User: The target is a bacterial PPC domain-containing protein, and the binder is a nanobody.

Target sequence: MKSKKFGDKIVVRIDKGEDVLSILKKVCEDNSIRAGTVQGIGALSKAEIGLIDLKTKQYKTRKLEGIYEVTSLLGNITIMNDEVRLHIHITLSDDDCNTMGGHLFMGEVGVTCEVIITEMDADIGRKLDAELGVNLLDF

Starting nanobody: QVQLQESGGGLVQAGGSLRLSCAASGSIDDSFRIGWYRQAPGKQRELVAVIQGRQTSYADSVKGRFTISRDNAKNTVYLQMDSLRPEDTAVYYCNALTMKNGPKNYWGQGTQVTVSS

The predicted pose of the binder on its target:
Amino acid sequence: MKSKKFGDKIVVRIDKGEDVLSILKKVCEDNSIRAGTVQGIGALSKAEIGLIDLKTKQYKTRKLEGIYEVTSLLGNITIMNDEVRLHIHITLSDDDCNTMGGHLFMGEVGVTCEVIITEMDADIGRKLDAELGVNLLDF
Amino acid sequence: QVQLQESGGGLVQAGGSLRLSCAASGSIDDSFRIGWYRQAPGKQRELVAVIQGRQTSYADSVKGRFTISRDNAKNTVYLQMDSLRPEDTAVYYCNALTMKNGPKNYWGQGTQVTVSS
């Protein structure tokens, strides 16, 4: 991977075979980012995406293999339990331009992934909520 | 790999108290969301309480009566249940969820709690 900071923004190139979440977490840690936004495009060769089931409070996921275009990668950066927490949703297209999306749990880069992180000068946390079964923004 | 073992269930009179334990094998760090679910006869399994790191959260039906806690040295999570009601009667299951390398769930075998009138 390669990254460079320009003011409050970090440009990140994630290379083939690297995991999107792992690389972005490392970039946040290396730059002491505690809050911000994430946006990107690219291509994945493997992904796990899904959503929470509101009845069971468990995640339903789907594992994807093959080349998928990342038409949107959007998320935020917060702190929970003194660690960087990335919350990223993704939209993917197959070779017939059928689209699917969800919460990103894993994404292996198939060609390249281009991400911009915008740093916020703020402390934004997460709050565990049993009724919804998710970690809510806490500010 | 994580294995979970519940203990502390039993028969108790309404208004009484019980303490459930969930002992984990293997190392469980702060990335794990550890929770208690319960399933009453004829009902779906529902989340009762969760702990992740130092944060806790409770279902509305048990707030003020149940307390979840964790002893990291013993690798054990507790559910203190006070002011028990007959509607708390259920099988209680321990669950550990981690998002490292994708979502992974681990379940205990369950322990019966019966609250008599």

What is the site like?

Reply: It is mostly strands and loops, including the target's K57 to T61, M80 to R85, F105, and R126 to N135. Numbering runs sequentially along each chain rather than by an antibody scheme. The structures and the shifts in binding discussed here all come from computation, not measurement.

User: What happens with R to S at position 33 of the nanobody, in CDR1?

Reply: Predicted binding is reduced. The binder's R33 hydrogen bonds to the backbone of target K57 and G133 and rests against L128. With serine, the nanobody has no reliable placement, probably because so short a side chain cannot span that distance. The starting design remains the running best.

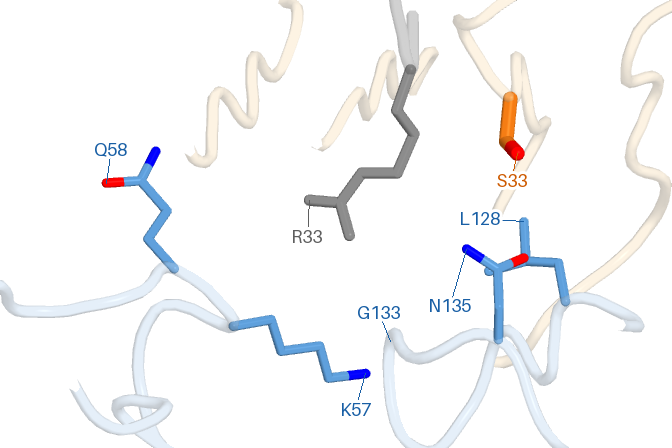
R to S at position 33 near target K57, L128 and G133, with the old side chain gray, the new one orange and target residues blue. The close-ups each come from a single predicted structure, whose polar contacts are dashed; some don't hold up in repeat predictions, and the text doesn't count them.

User: And Q to S at position 52, in CDR2?

Reply: This change reduces predicted binding and is dropped. The binder's Q52 lies against target M80, while its backbone hydrogen bonds to N81. The serine design has no dependable pose. Serine could offer the same backbone bond, so the missing side-chain length is the likelier cause.

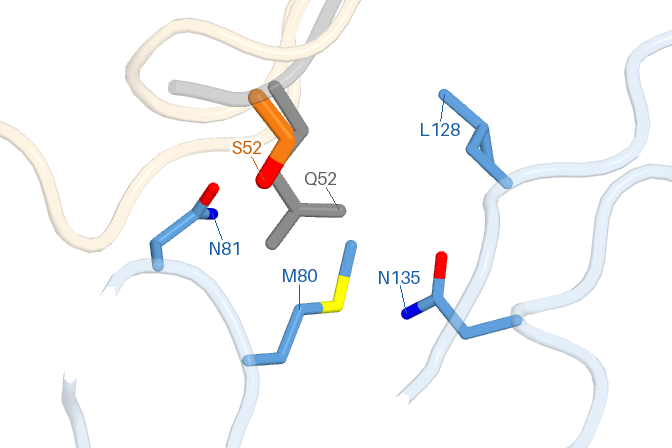
Q to S at position 52, beside target M80, N81, L128 and N135.

User: What about P to F at position 103, in CDR3?

Reply: Predicted binding is improved, making this the running best. Proline touches target T61 and F105. Phenylalanine keeps both, extends to Y59, and forms a backbone hydrogen bond to E48. The gain plausibly comes from the larger ring and from a backbone NH, which proline lacks. Elsewhere, binder Y37 and W107 settle against target Q58, and Y37 bonds to the K57 backbone.

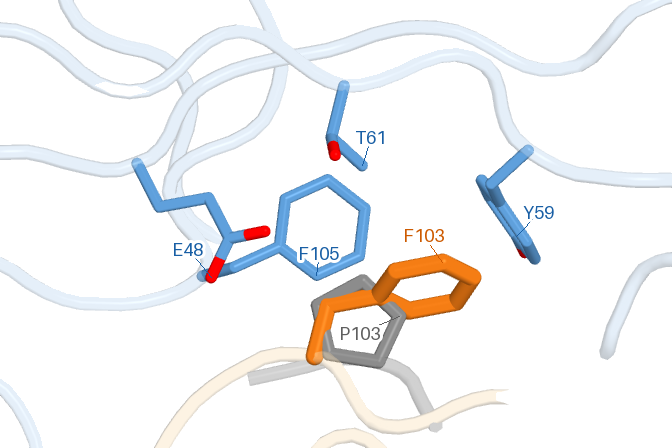
P to F at position 103, with target E48, Y59, T61 and F105.

User: Suppose a design combines Q to E at position 52, L to I at position 97, M to E at position 99 and F to Y at position 103.

Reply: Together they improve predicted binding, and all are carried forward. Binder E52 keeps the contacts with target M80, N81 and N135, gives up L128, and adds a salt bridge to R85. Binder E99 stays against target F105, trading Y59 for a hydrogen bond to H103. The new tyrosine hydrogen bonds to target Q58 and the Y59 backbone, while position 97 still only grazes Q58. Binder R33 and Y37 lose their bonds to the target's K57 backbone, with Y37 moving to that of T56. This design alone cannot apportion the credit.

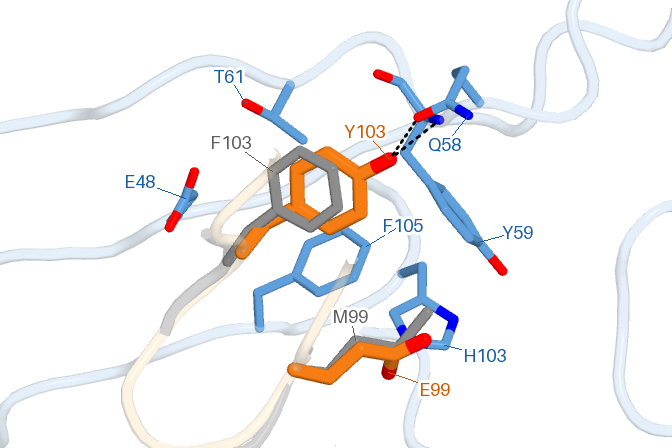
F to Y at position 103 and M to E at position 99, among target Q58, Y59, H103 and F105.

User: How does N to S at position 105 fare?

Reply: It improves predicted binding and joins the running best. Asparagine and serine at this CDR3 position both hydrogen bond to target Q58, so the contacts do not explain the difference.

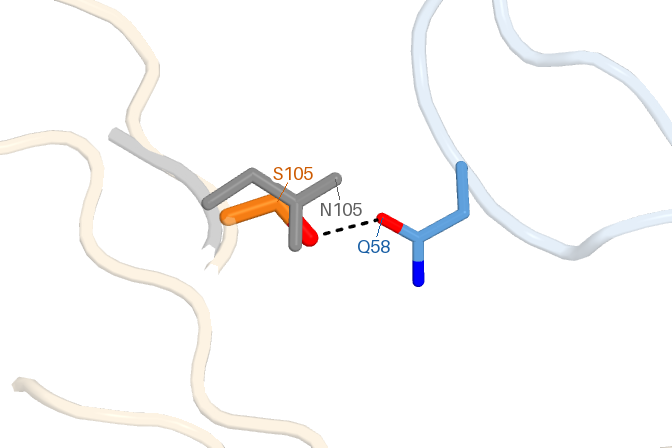
N to S at position 105, next to target Q58.

User: What follows from Q to S at position 55, E to I at position 99, Y to L at position 103 and S to N at position 105?

Reply: Predicted binding is sharply reduced, and none is kept. In the running best, binder Q55 bonds to the backbone of target R126 and L128, E99 leans on target F105, and Y103 and S105 both bond to target Q58. No trustworthy pose emerges for the new design. Shortening Q55 and removing the tyrosine ring could both hurt, but their effects are not separated.

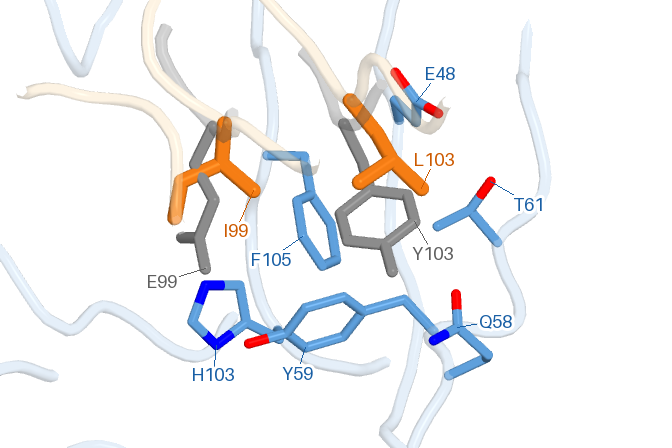
Y to L at position 103 and E to I at position 99, near target Q58, Y59, H103 and F105.

User: And S to F at position 57, in CDR2?

Reply: Predicted binding is reduced, so serine stays. Binder S57 hydrogen bonds to the backbone of target L128 and A130. Phenylalanine covers the same stretch and reaches E131, but those bonds vanish. Binder Y37 also loses its bonds to target T56 and Q58, and L47 comes away from target K57. Added surface seems a poor exchange for a small hydroxyl that pairs with exposed backbone.

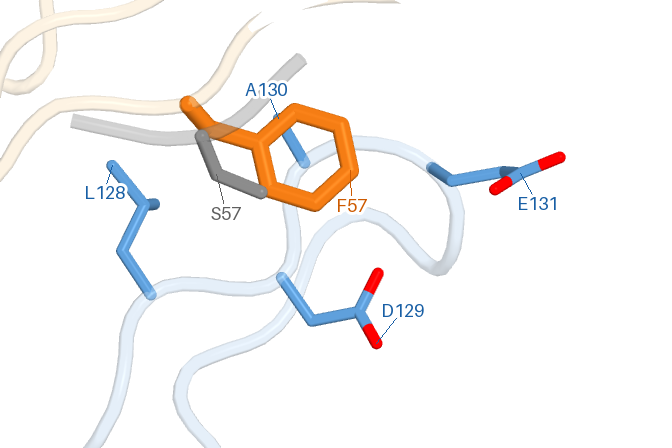
S to F at position 57, along target L128, D129, A130 and E131.

User: What does G to F at position 102, in CDR3, do?

Reply: It greatly reduces predicted binding and is set aside. Binder G102 makes a backbone-to-backbone hydrogen bond with target F105. Phenylalanine touches F105 and M106 but loses that bond. Binder Y37, L47 and V50 also lose contacts with target T56, K57 and A130, respectively, which suggests that the bulk shifts the nanobody on its site.

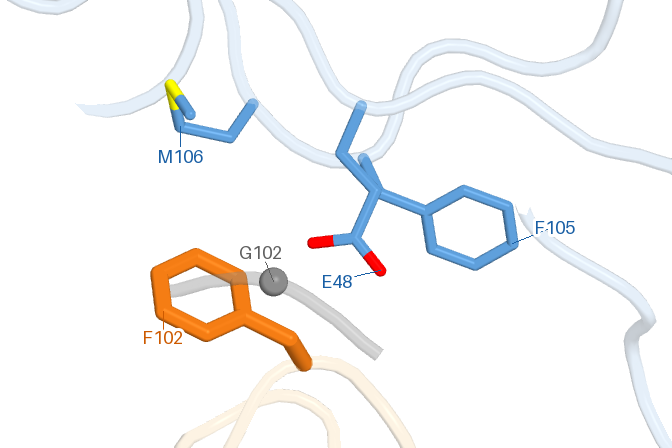
G to F at position 102, beside target E48, F105 and M106.

User: Take E to I at position 52, Q to V at position 55, S to L at position 57 and E to W at position 99.

Reply: Predicted binding is much reduced, leaving the running best as it is. The complex cannot be modelled with confidence. The hydrophobic CDR2 replacements cannot make the salt bridge to target R85 or side-chain bonds to the R126, L128 and A130 backbone. That is a likely cost, though the tryptophan, replacing a residue that sits against target F105, may also contribute.

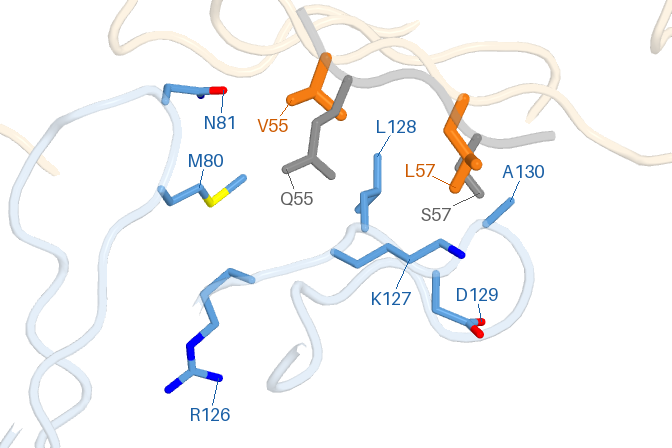
S to L at position 57 and Q to V at position 55, near target M80, R126, L128 and A130.

User: What about Y to F at position 103 alone?

Reply: Predicted binding is reduced, and tyrosine is retained. Phenylalanine preserves the backbone bond to target E48 and the ring's contacts with Y59, T61 and F105, but the hydrogen bonds to Q58 and the Y59 backbone disappear. Since only the hydroxyl is removed, those bonds appear to be what sets tyrosine apart.

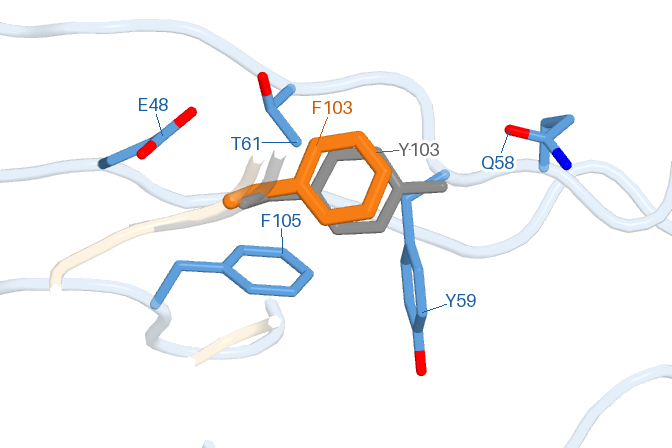
Y to F at position 103, with target E48, Q58, Y59, T61 and F105.

User: And S to T at position 31, in CDR1?

Reply: Predicted binding is essentially unchanged, so the running best keeps serine. Serine brushes target R85, and threonine brushes E83 as well. At the rim of the interface, an extra methyl seems to matter little.

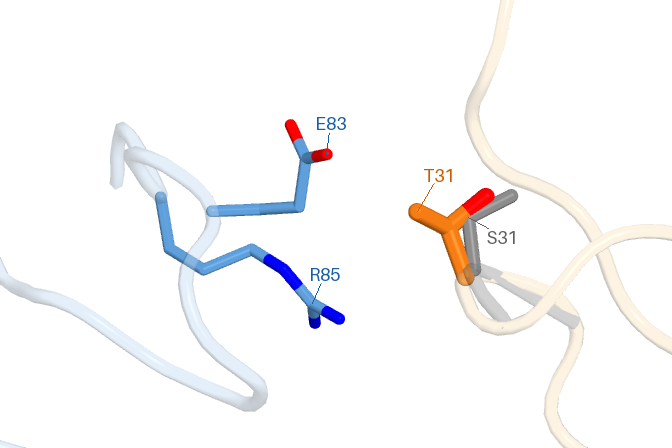
S to T at position 31, near target E83 and R85.

User: How about I to A at position 97, in CDR3?

Reply: The change leaves predicted binding about level and is not adopted. Isoleucine only skims target K57 and Q58, and alanine still skims Q58. The larger side chain apparently contributes little here.

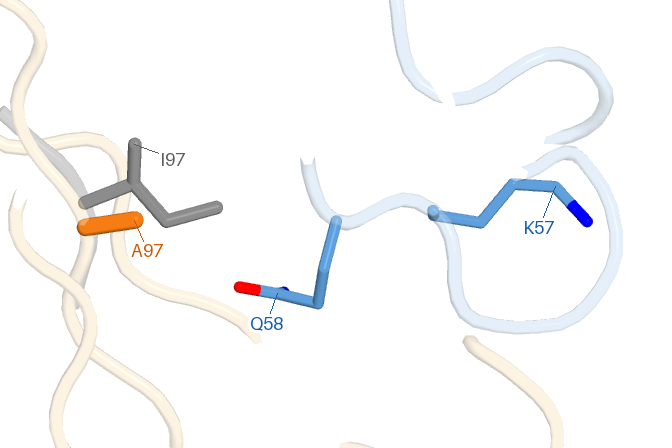
I to A at position 97, near target K57 and Q58.

User: What happens with Y to N at position 103?

Reply: There is a large reduction in predicted binding, and tyrosine stays. The asparagine design finds no convincing pose. Asparagine can hydrogen bond, but it probably has neither the reach to get to target Q58 nor the broad face to cover Y59, T61 and F105.

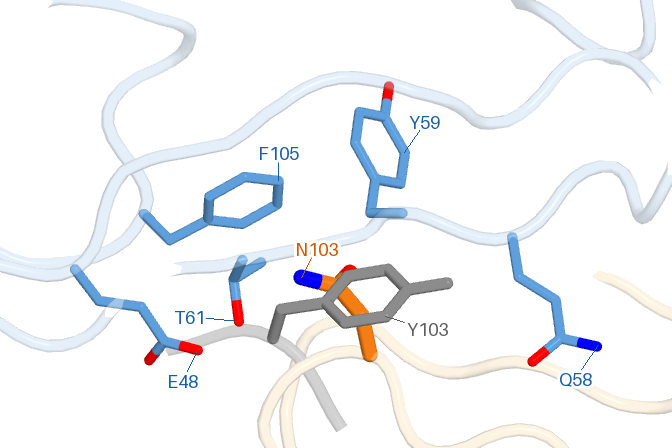
Y to N at position 103, among target E48, Q58, Y59, T61 and F105.

User: Consider R to L at position 33, I to L at position 97, Y to L at position 103 and K to N at position 104.

Reply: Predicted binding is strongly reduced, and the set is discarded. Its placement on the target is uncertain. Binder I97 and K104 have little or no steady contact, so suspicion falls on losing R33, which bonds to the target's G133 backbone, and Y103. Both positions are sensitive to single changes, but this design does not divide the blame.

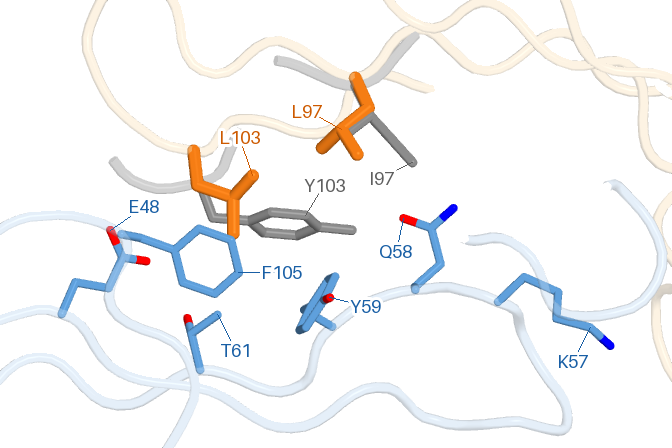
Y to L at position 103 and I to L at position 97, laid onto the earlier design's pose near target Q58, Y59, T61 and F105.

User: And I to V at position 51, in CDR2?

Reply: Predicted binding is practically unchanged, and isoleucine remains. Either residue makes only glancing contact with target L128, so trimming a carbon probably removes little that the target meets.

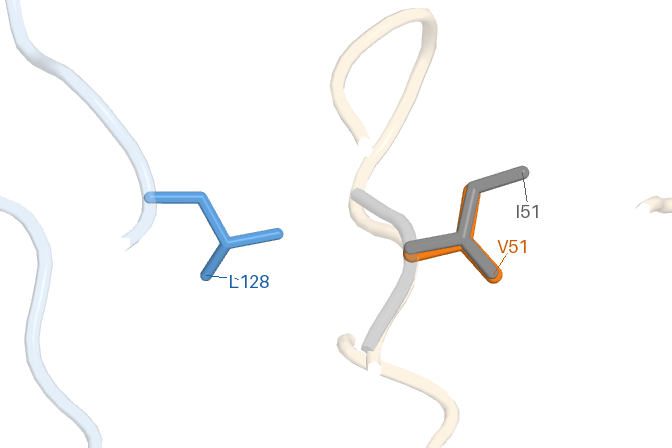
I to V at position 51, beside target L128.

User: What of E to Q at position 52, I to Q at position 97, N to G at position 101 and Y to L at position 103?

Reply: This combination reduces predicted binding and is not carried forward. Binder Q52 regains contact with target L128 but loses the R85 salt bridge. Binder L103 keeps target E48, T61 and F105 while losing Q58 and Y59. Binder positions 97 and 101 are marginal before and after, and R33 and Y37 shift their contacts. The losses at 52 and 103 are plausible causes, though neither is isolated. Leucine at 103 is evidently compatible with a defined pose.

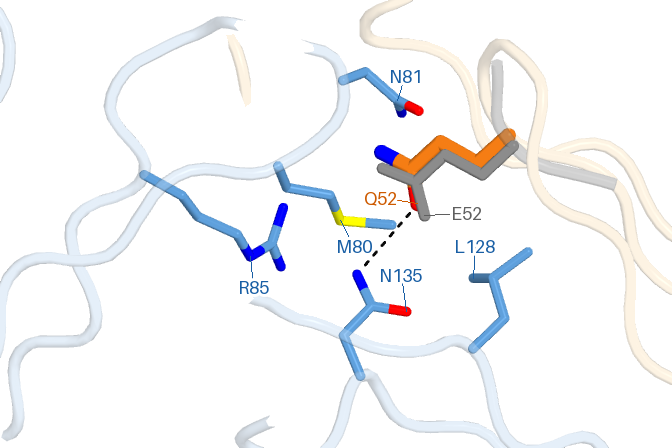
E to Q at position 52, with target M80, N81, R85, L128 and N135.

User: How does G to K at position 102 turn out?

Reply: Predicted binding is steeply reduced, so glycine stays. The lysine design has no credible pose. With phenylalanine also faring badly, the backbone pairing with target F105 probably depends on the close approach or flexibility that glycine allows.

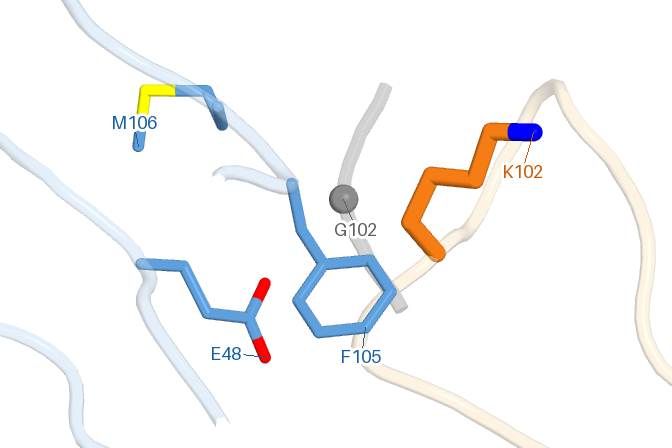
G to K at position 102, laid onto the earlier design's pose beside target E48, F105 and M106.

User: And D to N at position 30, I to F at position 51, G to S at position 102 and S to W at position 105?

Reply: Predicted binding is reduced by a wide margin, and none is kept. No pose can be assigned with confidence. Binder D30 lightly meets target N81 and R85, and I51 lightly meets L128. The design also replaces the sensitive G102 and puts a bulky ring where S105 bonds to target Q58. Either could be disruptive, but no single change can be blamed.

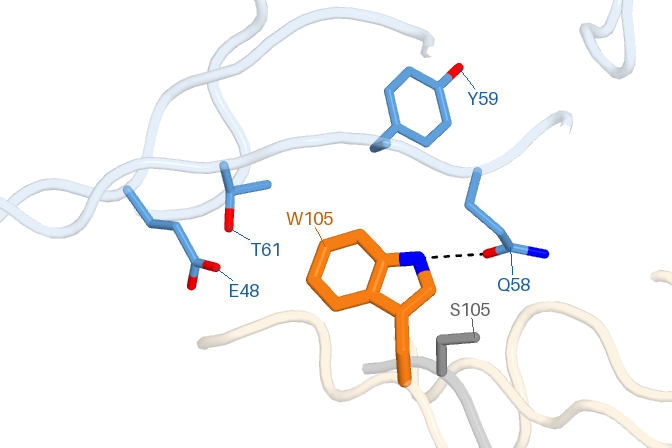
S to W at position 105, near target E48, Q58, Y59 and T61.

User: Which design is best overall?

Reply: The one carrying Q to E at position 52, L to I at position 97, M to E at position 99, P to Y at position 103 and N to S at position 105. Its predicted binding is greatly improved over the start, and its modelled interface is moderately confident.

Its sequence: QVQLQESGGGLVQAGGSLRLSCAASGSIDDSFRIGWYRQAPGKQRELVAVIEGRQTSYADSVKGRFTISRDNAKNTVYLQMDSLRPEDTAVYYCNAITEKNGYKSYWGQGTQVTVSS

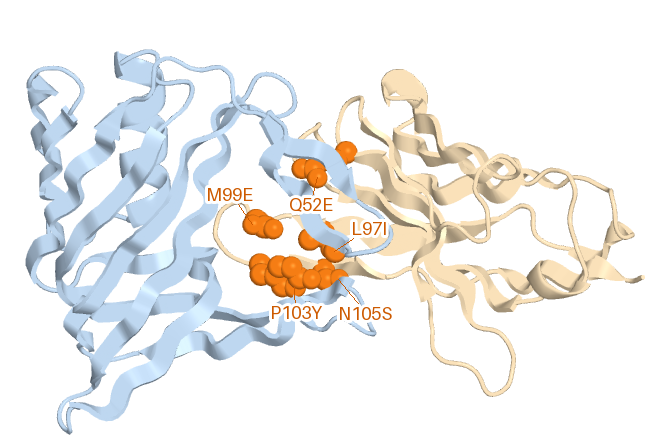
The whole final complex, with the target pale blue, the binder pale orange and side chains that differ from the start as orange spheres.

User: So what does this target want from a binder?

Reply: In CDR3, the predictions favor glycine at 102 for backbone pairing with target F105, and tyrosine at 103, whose ring covers target Y59, T61 and F105 while its hydroxyl bonds to Q58 and the Y59 backbone. They prefer serine to asparagine at 105, facing target Q58.

In CDR1 and CDR2, they favor a long arginine at 33, reaching the target's G133 backbone, and a small serine at 57, bonding to the L128 and A130 backbone. Binder position 52 seems to need length against target M80, and glutamate there adds a salt bridge to R85. Support for that charge, and for binder Q55 and E99, comes only from combined changes. Binder Y37, L47, V50 and W107 add contacts, and R54 pairs with target D82, but none of these is varied.

Binder positions 31, 51 and 97 tolerate the modest substitutions tried singly, without predicted gain. The predictions argue against bulk at 57 or 102, serine at 33 or 52, and giving up the ring or hydroxyl at 103.